Student: The target is a DUF493 domain-containing protein from a Gammaproteobacteria bacterium.

Target sequence: MEDNETLMTFPCDFSIKAIGKSSDTIETTVLNIIRHHAERAKTSATQASSGGKYTSITVTFQATSQQQLDKIYQQLGQEPDIHYVL

Starting nanobody sequence: QVQLVESGGGLVQAGGSLRLACIASGRTSSIELVAWFRQAPGKEREFVAAILLRLGITYYGESVKGRFTISRDNAKNTVYLQMNRLKPEDTAVYFCAAEVRGAGRYKDDGFYDFWGQGTQVTVSS

Predicted complex (target, then binder):
């Protein structure tokens, strides 16, 4: 018996959390990549790790298609300073 | 904890198709990202394709975009690589790899903690 997956219904509110090395530019890097595909995207949270070496940036936007999300995740995954995208 | 087994490799003429499968066992609920890499003799291991299992997000290397399709069957803990319009340059050992922490630097083979043993794909002229 095949387990069913929950598929997203578009459009929907969506949040991406990116975790990368802390720097003066990491938030802007993450936000600009997402805004290239979702013009109205906004940073909704920023948190530094307890040691300060990593920063978590949460960006919220309206997701409109699987293709849009694919492109966002692909571009975030090409940035050398971004380690994980959740 | 996670074991990966590739299948579906073989010999095929140029222009043909093959479908590879990566079958996961063990703590499979923890797997987030599954990728295919390939390595031809004397060459560095090359990223082929990846899929983020929870969201269905797909990633492709430039040399295979448009010809290869990665897909998943989460009920069977299996990820497939459909390879169409195969070329002699696609000849390689194909490896399945998995990461449990999330998406990220998907092209970097060092990103992935779990690896299969590989399956040979040979494309003849």
């Amino acid at each position: 018996m095949e387990d069913n997956e929950t598929l997203m219904t578009f459009p929907c509110d969506f949040s991406i959390k990116a975790i990368g090395k802390s720097s003066d530019t990491i938030e802007t890097t993450v936000l600009n990549i997402i805004r290239h595909h979702a013009e109205r995207a906004k940073t909704s949270a920023t948190q530094a790790s307890s040691g300060g070496k990593y920063t978590s940036i949460t960006v919220t936007f309206q997701a409109t298609s699987q293709q849009q999300l694919d492109k966002i995740y692909q571009q975030l995954g090409q940035e050398p300073d971004i380690h994980y995208v959740l | 904890q996670v074991q990966l087994v590739e299948s579906g490799g073989g010999l095929v003429q140029a222009g043909g198709s093959l479908r590879l499968a990566c079958i996961a066992s063990g703590r499979t609920s923890s797997i987030e990202l599954v990728a295919w890499f390939r390595q031809a003799p004397g060459k560095e291991r090359e990223f082929v394709a990846a899929i983020l299992l929870r969201l269905g997000i797909t990633y492709y290397g430039e040399s295979v975009k448009g010809r290869f399709t990665i897909s998943r069957d989460n009920a069977k803990n299996t990820v497939y690589l459909q390879m169409n319009r195969l070329k002699p340059e696609d000849t390689a050992v194909y490896f399945c790899a998995a990461e449990v922490r999330g998406a990220g630097r998907y092209k970097d083979d060092g990103f992935y903690d779990f690896w299969g043993q590989g399956t040979q794909v040979t494309v003849s002229s």

Tutor: All structures and binding effects here are computed, not measured in a laboratory.

Student: Characterise the predicted binding outcome of the nanobody mutation R105S.

Tutor: Greatly impaired binding. In CDR3, R105 lightly touches the target's G77, P80, I82 and H83, and with serine no reliable complex emerges. Arginine's reach or charge may matter more than those faint contacts suggest. The starting design remains the baseline.

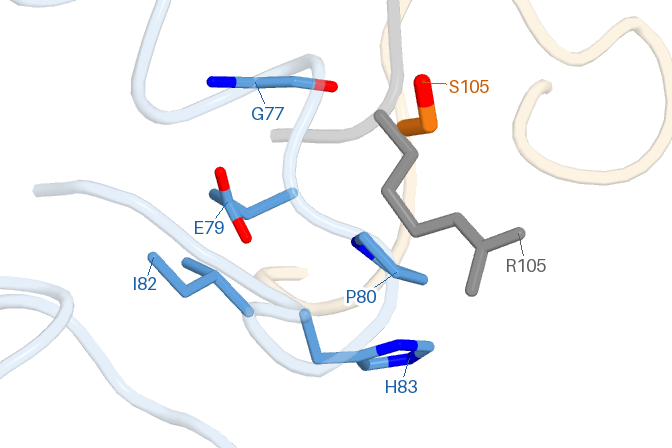
R105S overlaid on the baseline pose, with the old side chain gray, the new one orange, and target residues including G77, P80 and H83 blue. Here and below, any dashes link polar atoms that lie close in one sampled model; the discussion ignores those that don't recur across predictions.

Student: Hypothetically, would G102I with R105Q make binding worse or better?

Tutor: Far worse, by prediction. The binder's G102 skims target residues Y84, V85 and L86, and the variant finds no convincing placement. Isoleucine might crowd that strand, but glutamine also removes the charge at 105, so either could be responsible.

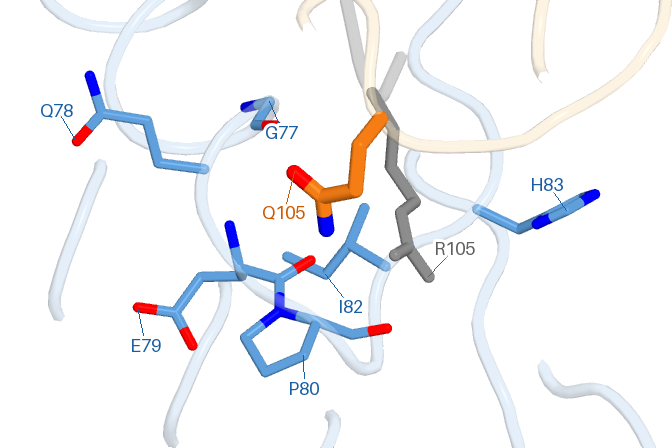
R105Q overlaid on the baseline pose, near target G77, P80, I82 and H83.

Student: Predict the consequence of Y106F with F111L for target engagement.

Tutor: Probably much weaker engagement. The binder's Y106 rests against target Q74, G77 and Q78 and hydrogen-bonds to Q78, while its F111 lies against target Y84. Losing a hydroxyl and an aromatic ring may undermine both patches, and no dependable binding mode remains.

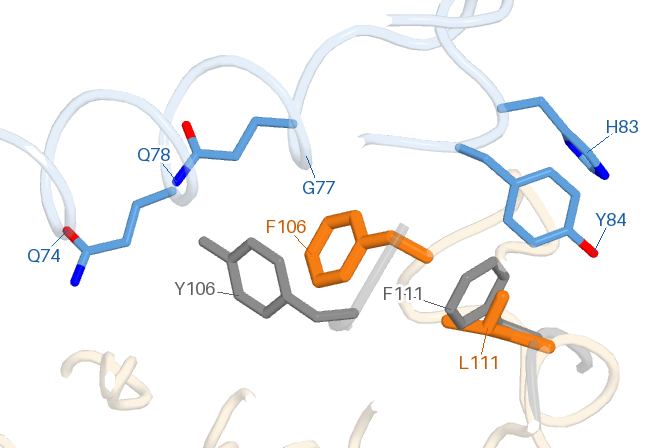
Y106F and F111L overlaid on the baseline pose, near target Q74, Q78 and Y84.

Student: Is the Y59N, K107S variant better, worse or the same as the baseline?

Tutor: Much worse in predicted binding. Y59 in CDR2 lies against target Y73 and Q74, whereas K107 in CDR3 only grazes target Q78. The variant cannot be placed reliably. I suspect the lost ring, though the mutations are not separated.

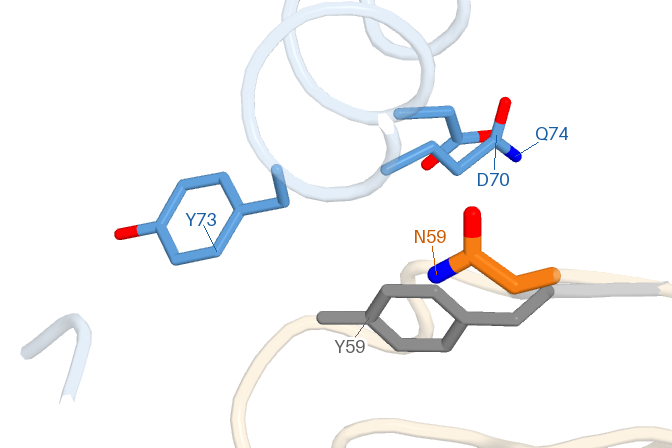
Y59N overlaid on the baseline pose, near target D70, Y73 and Q74.

Student: Is the G56A variant predicted to bind more strongly?

Tutor: Yes, it appears to. This CDR2 glycine brushes target Q66 and D70, and alanine also reaches N4 and T6 in the target's N-terminal loop. The binder's framework residue R72 gains hydrogen bonds to the backbone of target D3 and E5, so the added methyl may help settle that loop against the nanobody. G56A joins the baseline.

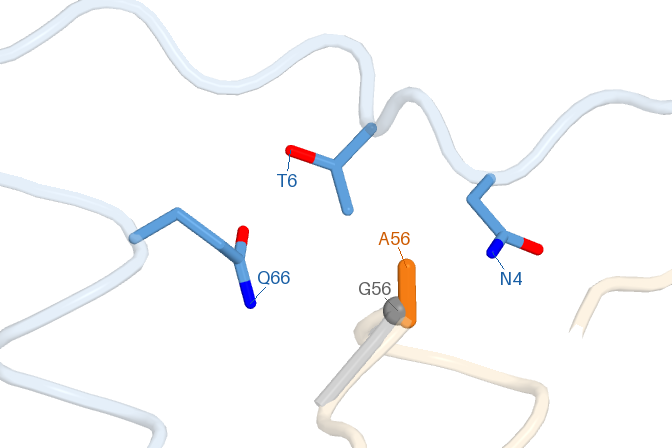
G56A beside target N4, T6 and Q66.

Student: What binding outcome is expected from R54Y with R105F?

Tutor: Severely impaired binding. R54 in CDR2 just reaches target L86, and the binder's R105 skims target G77, E79, I82 and H83. With both replaced, no credible complex forms. Aromatic rings may be poor substitutes for flexible, charged side chains here.

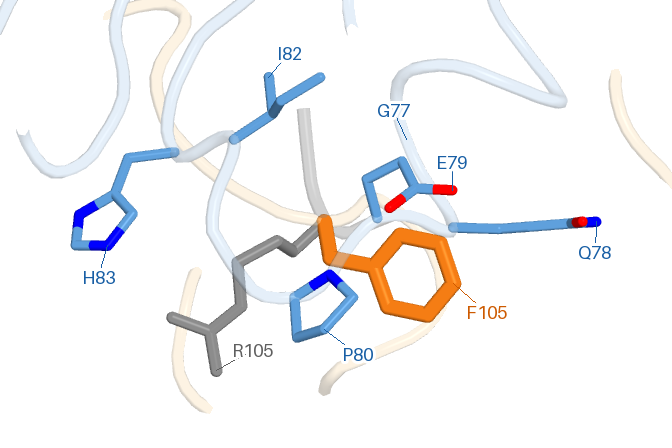
R105F overlaid on the baseline pose, near target G77, E79, I82 and H83.

Student: Would L52Y with Y106L make this binder worse or better?

Tutor: Far worse, the predictions say. L52 in CDR2 sits against target Y73, where a tyrosine may be too bulky, and leucine at 106 cannot hydrogen-bond to target Q78. Either could explain why the variant has no well-defined placement.

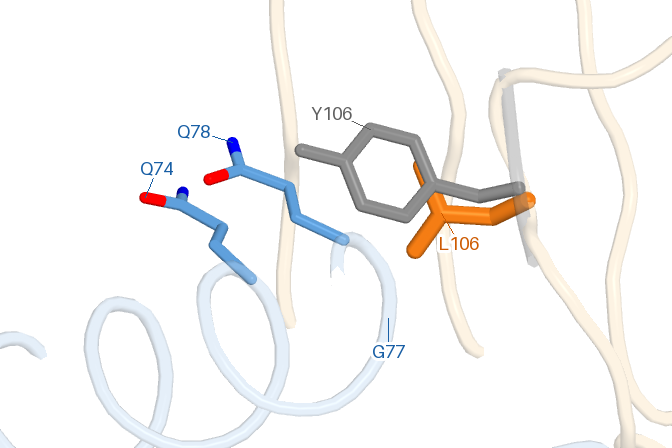
Y106L overlaid on the baseline pose, near target Q74, G77 and Q78.

Student: Predict what L55V with Y59W does to engagement.

Tutor: It probably weakens it greatly. The binder's L55 nestles against target F14 and Y73, with a backbone hydrogen bond to Q66, and its Y59 also meets Y73. The variant's pose is uncertain. Valine may fall short, or tryptophan may overfill the space.

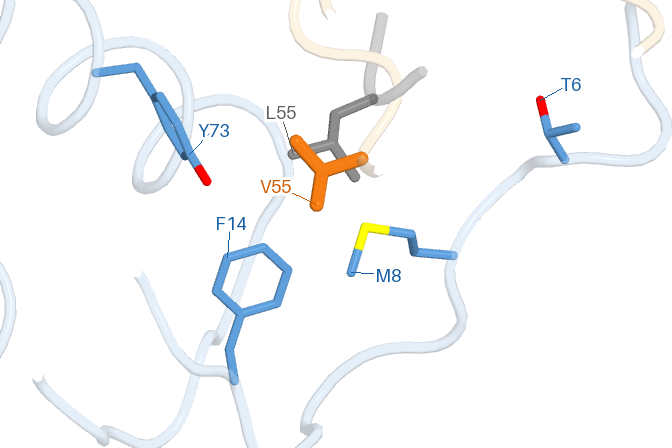
L55V beside target T6, M8, F14 and Y73.

Student: How does G104N with K107Y compare with the baseline?

Tutor: It is predicted to be far worse. The binder's G104 lies close to target G77, H83, Y84 and V85, perhaps leaving little room for asparagine. Tyrosine also replaces a charge near target Q78. No trustworthy complex emerges to show which matters.

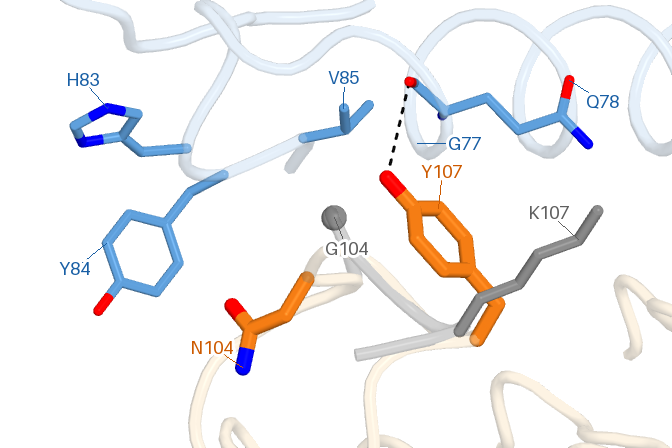
G104N and K107Y beside target G77, Q78, H83, Y84 and V85.

Student: Is the A56G, E99Y variant predicted to bind more strongly?

Tutor: No, it appears to bind far more weakly. The binder loses the methyl near target N4 and T6, and its E99, which grazes target Y84, becomes aromatic. No clear pose remains. Since the starting design docks with glycine at 56, E99Y probably contributes.

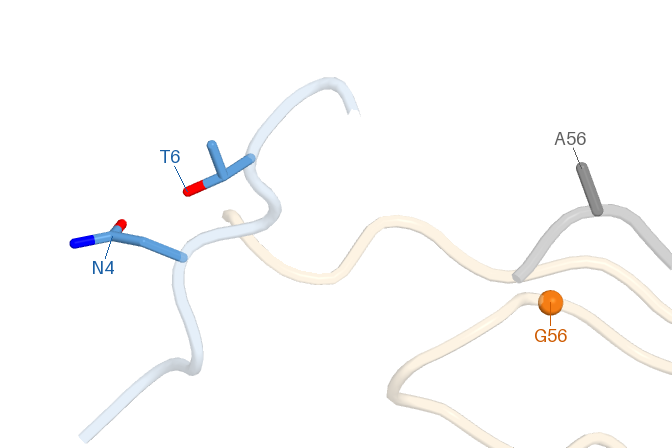
A56G beside target N4 and T6.

Student: Characterise the expected outcome of R101K with Y106D.

Tutor: Heavily impaired binding is predicted. The binder's R101 both leans on and hydrogen-bonds to target Y84, which lysine may not reproduce. Aspartate at 106 removes the ring covering target Q74, G77 and Q78. With both changed, the nanobody has no convincing position.

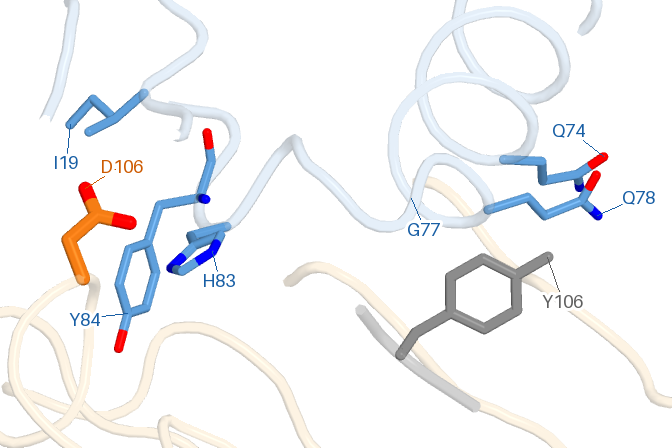
Y106D overlaid on the baseline pose, near target Q74, G77 and Q78.

Student: Hypothetically, would V100L with D109E worsen binding or improve it?

Tutor: Improve it, according to the prediction. Neither CDR3 position touches the target consistently, before or after. Elsewhere, the binder's S71 gains a hydrogen bond to target E2, and its R72 settles against target N4. The effect may be indirect, but the contacts do not explain how, or which mutation matters. Both join G56A in the baseline.

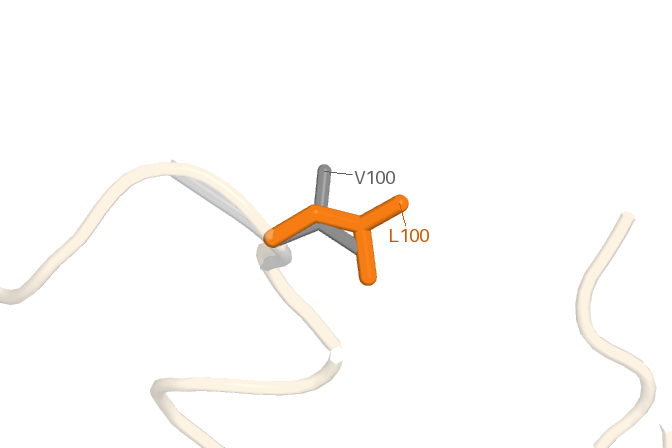
V100L, with no target residue close enough to be drawn.

Student: Predict the consequence of E99R for target engagement.

Tutor: Probably weaker engagement. Arginine grazes target Y84 just as glutamate does, but the binder's A103 loses its packing against target V85. The longer, oppositely charged side chain may shift CDR3 along that strand.

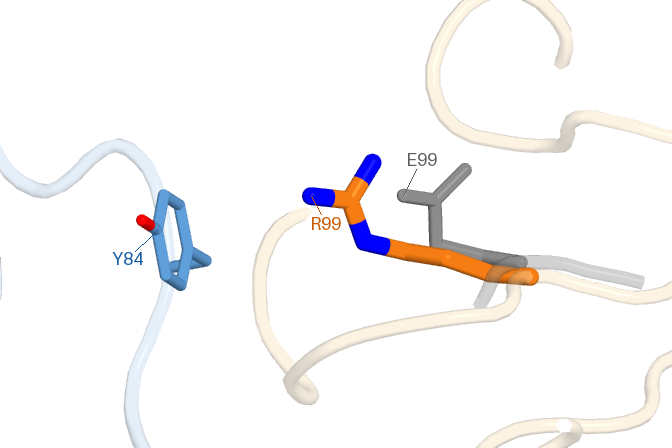
E99R beside target Y84.

Student: Is R54L with R105M better, worse or the same as the baseline?

Tutor: Much worse, as modelled. The binder's R54 lightly contacts target T6 and L86, and its R105 lies near target P80 and H83. The variant lacks a reliable pose. Methionine keeps much of arginine's length, hinting that charge matters, though R54L confounds the comparison.

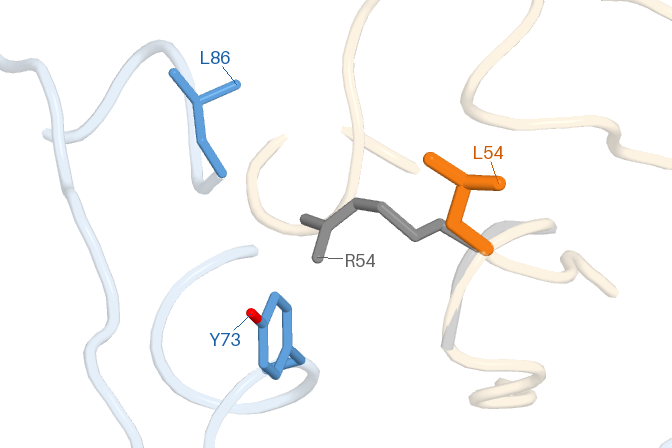
R54L overlaid on the baseline pose, near target Y73 and L86.

Student: Is the E99D, Y106T variant expected to bind more strongly?

Tutor: No, predicted binding is much weaker. Neither shorter side chain keeps steady contact with the target. Tyrosine's packing and its hydrogen bond to target Q78 disappear, as does the binder's A103 packing against target V85. Threonine seems too small to reach the helix, though E99D may share the blame.

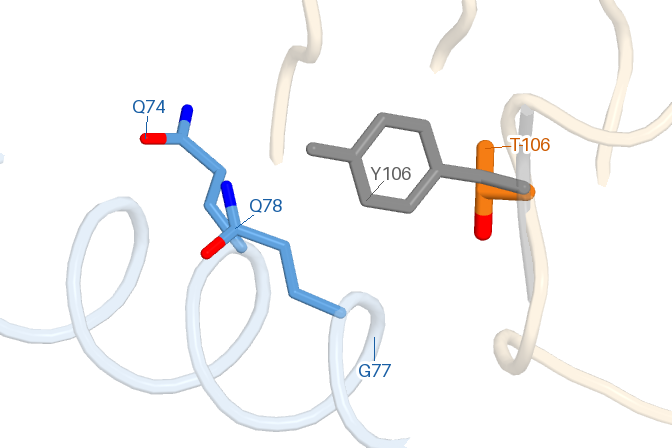
Y106T beside target Q74, G77 and Q78.

Student: Characterise the predicted outcome of G104A with F111Y.

Tutor: Sharply impaired binding is expected. The binder's A104 now presses against target H83 and Y84, and its Y111 retains the contact with Y84. However, its A103 and Y106 lose their packing against target V85 and Q78, respectively. Added bulk may displace the loop, so a local gain costs contacts elsewhere.

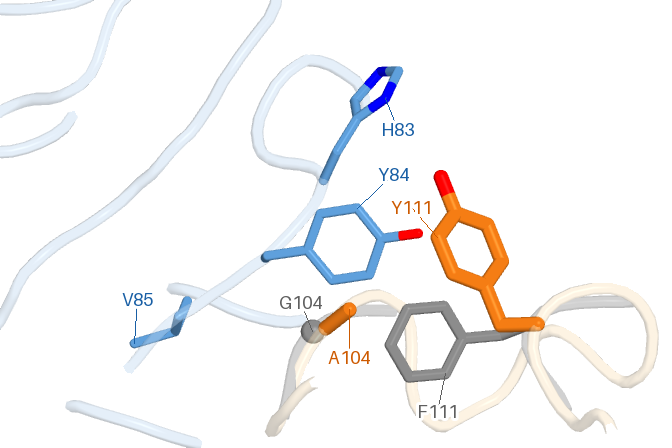
G104A and F111Y beside target H83, Y84 and V85.

Student: Would R105K make binding worse or better?

Tutor: Neither, as it is predicted to be about the same. Where arginine makes only glancing contacts, lysine hydrogen-bonds to the backbone of target P80 and rests against H83. Given the serine result, a long, positive side chain seems to be what this position needs. The baseline keeps arginine.

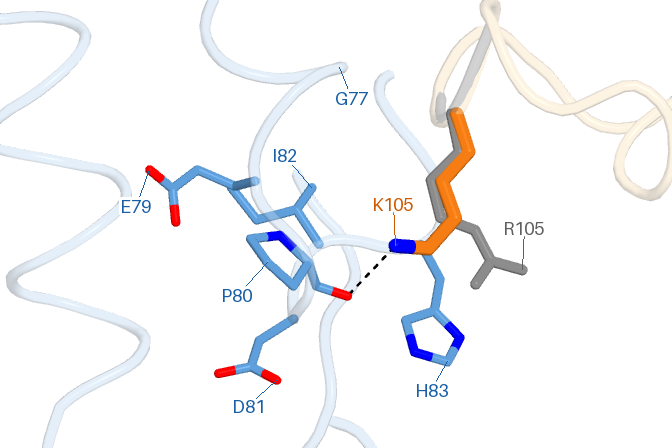
R105K beside target P80, I82 and H83.

Student: Which design is best overall?

Tutor: The one carrying G56A, V100L and D109E. It is predicted to bind far better than the start, with a confidently modelled interface.

Final sequence: QVQLVESGGGLVQAGGSLRLACIASGRTSSIELVAWFRQAPGKEREFVAAILLRLAITYYGESVKGRFTISRDNAKNTVYLQMNRLKPEDTAVYFCAAELRGAGRYKDEGFYDFWGQGTQVTVSS

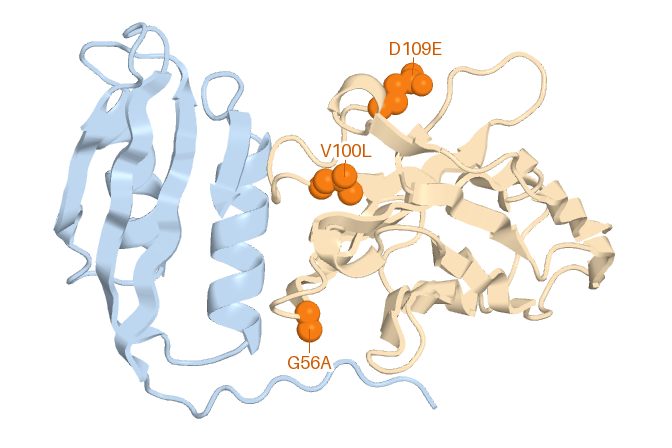
The whole final complex, with the target pale blue, the binder pale orange, and the side chains changed by G56A, V100L and D109E as orange spheres.

Student: What does this target want from a binder?

Tutor: The predictions favor a hydrophobic CDR2 cluster of L52, L55, I57 and Y59 around target Y73, with backbone hydrogen bonds from the binder's L55 and T58 to target Q66 and Q74.

In CDR3, they favor tyrosine at 106 against the target's helix, R101 and aromatic F111 against target Y84, and A103 pairing its backbone with target V85. Glycine seems to suit 104, and arginine or lysine 105.

They also favor alanine at 56, beside the target's N-terminal loop. There the framework contributes: its R19 forms a salt bridge with target E2, which its S71 and Y80 also contact, while its I70 and R72 hydrogen-bond along the loop. L100 and E109 are favored as a pair, apparently indirectly.

The predictions argue against removing the charge at 105, replacing Y106, putting large residues at 99, adding bulk at 102 or 104, and resizing the side chains around target Y73. Much of that caution rests on paired mutations, so it is firmest for R105S and E99R, which each appear alone.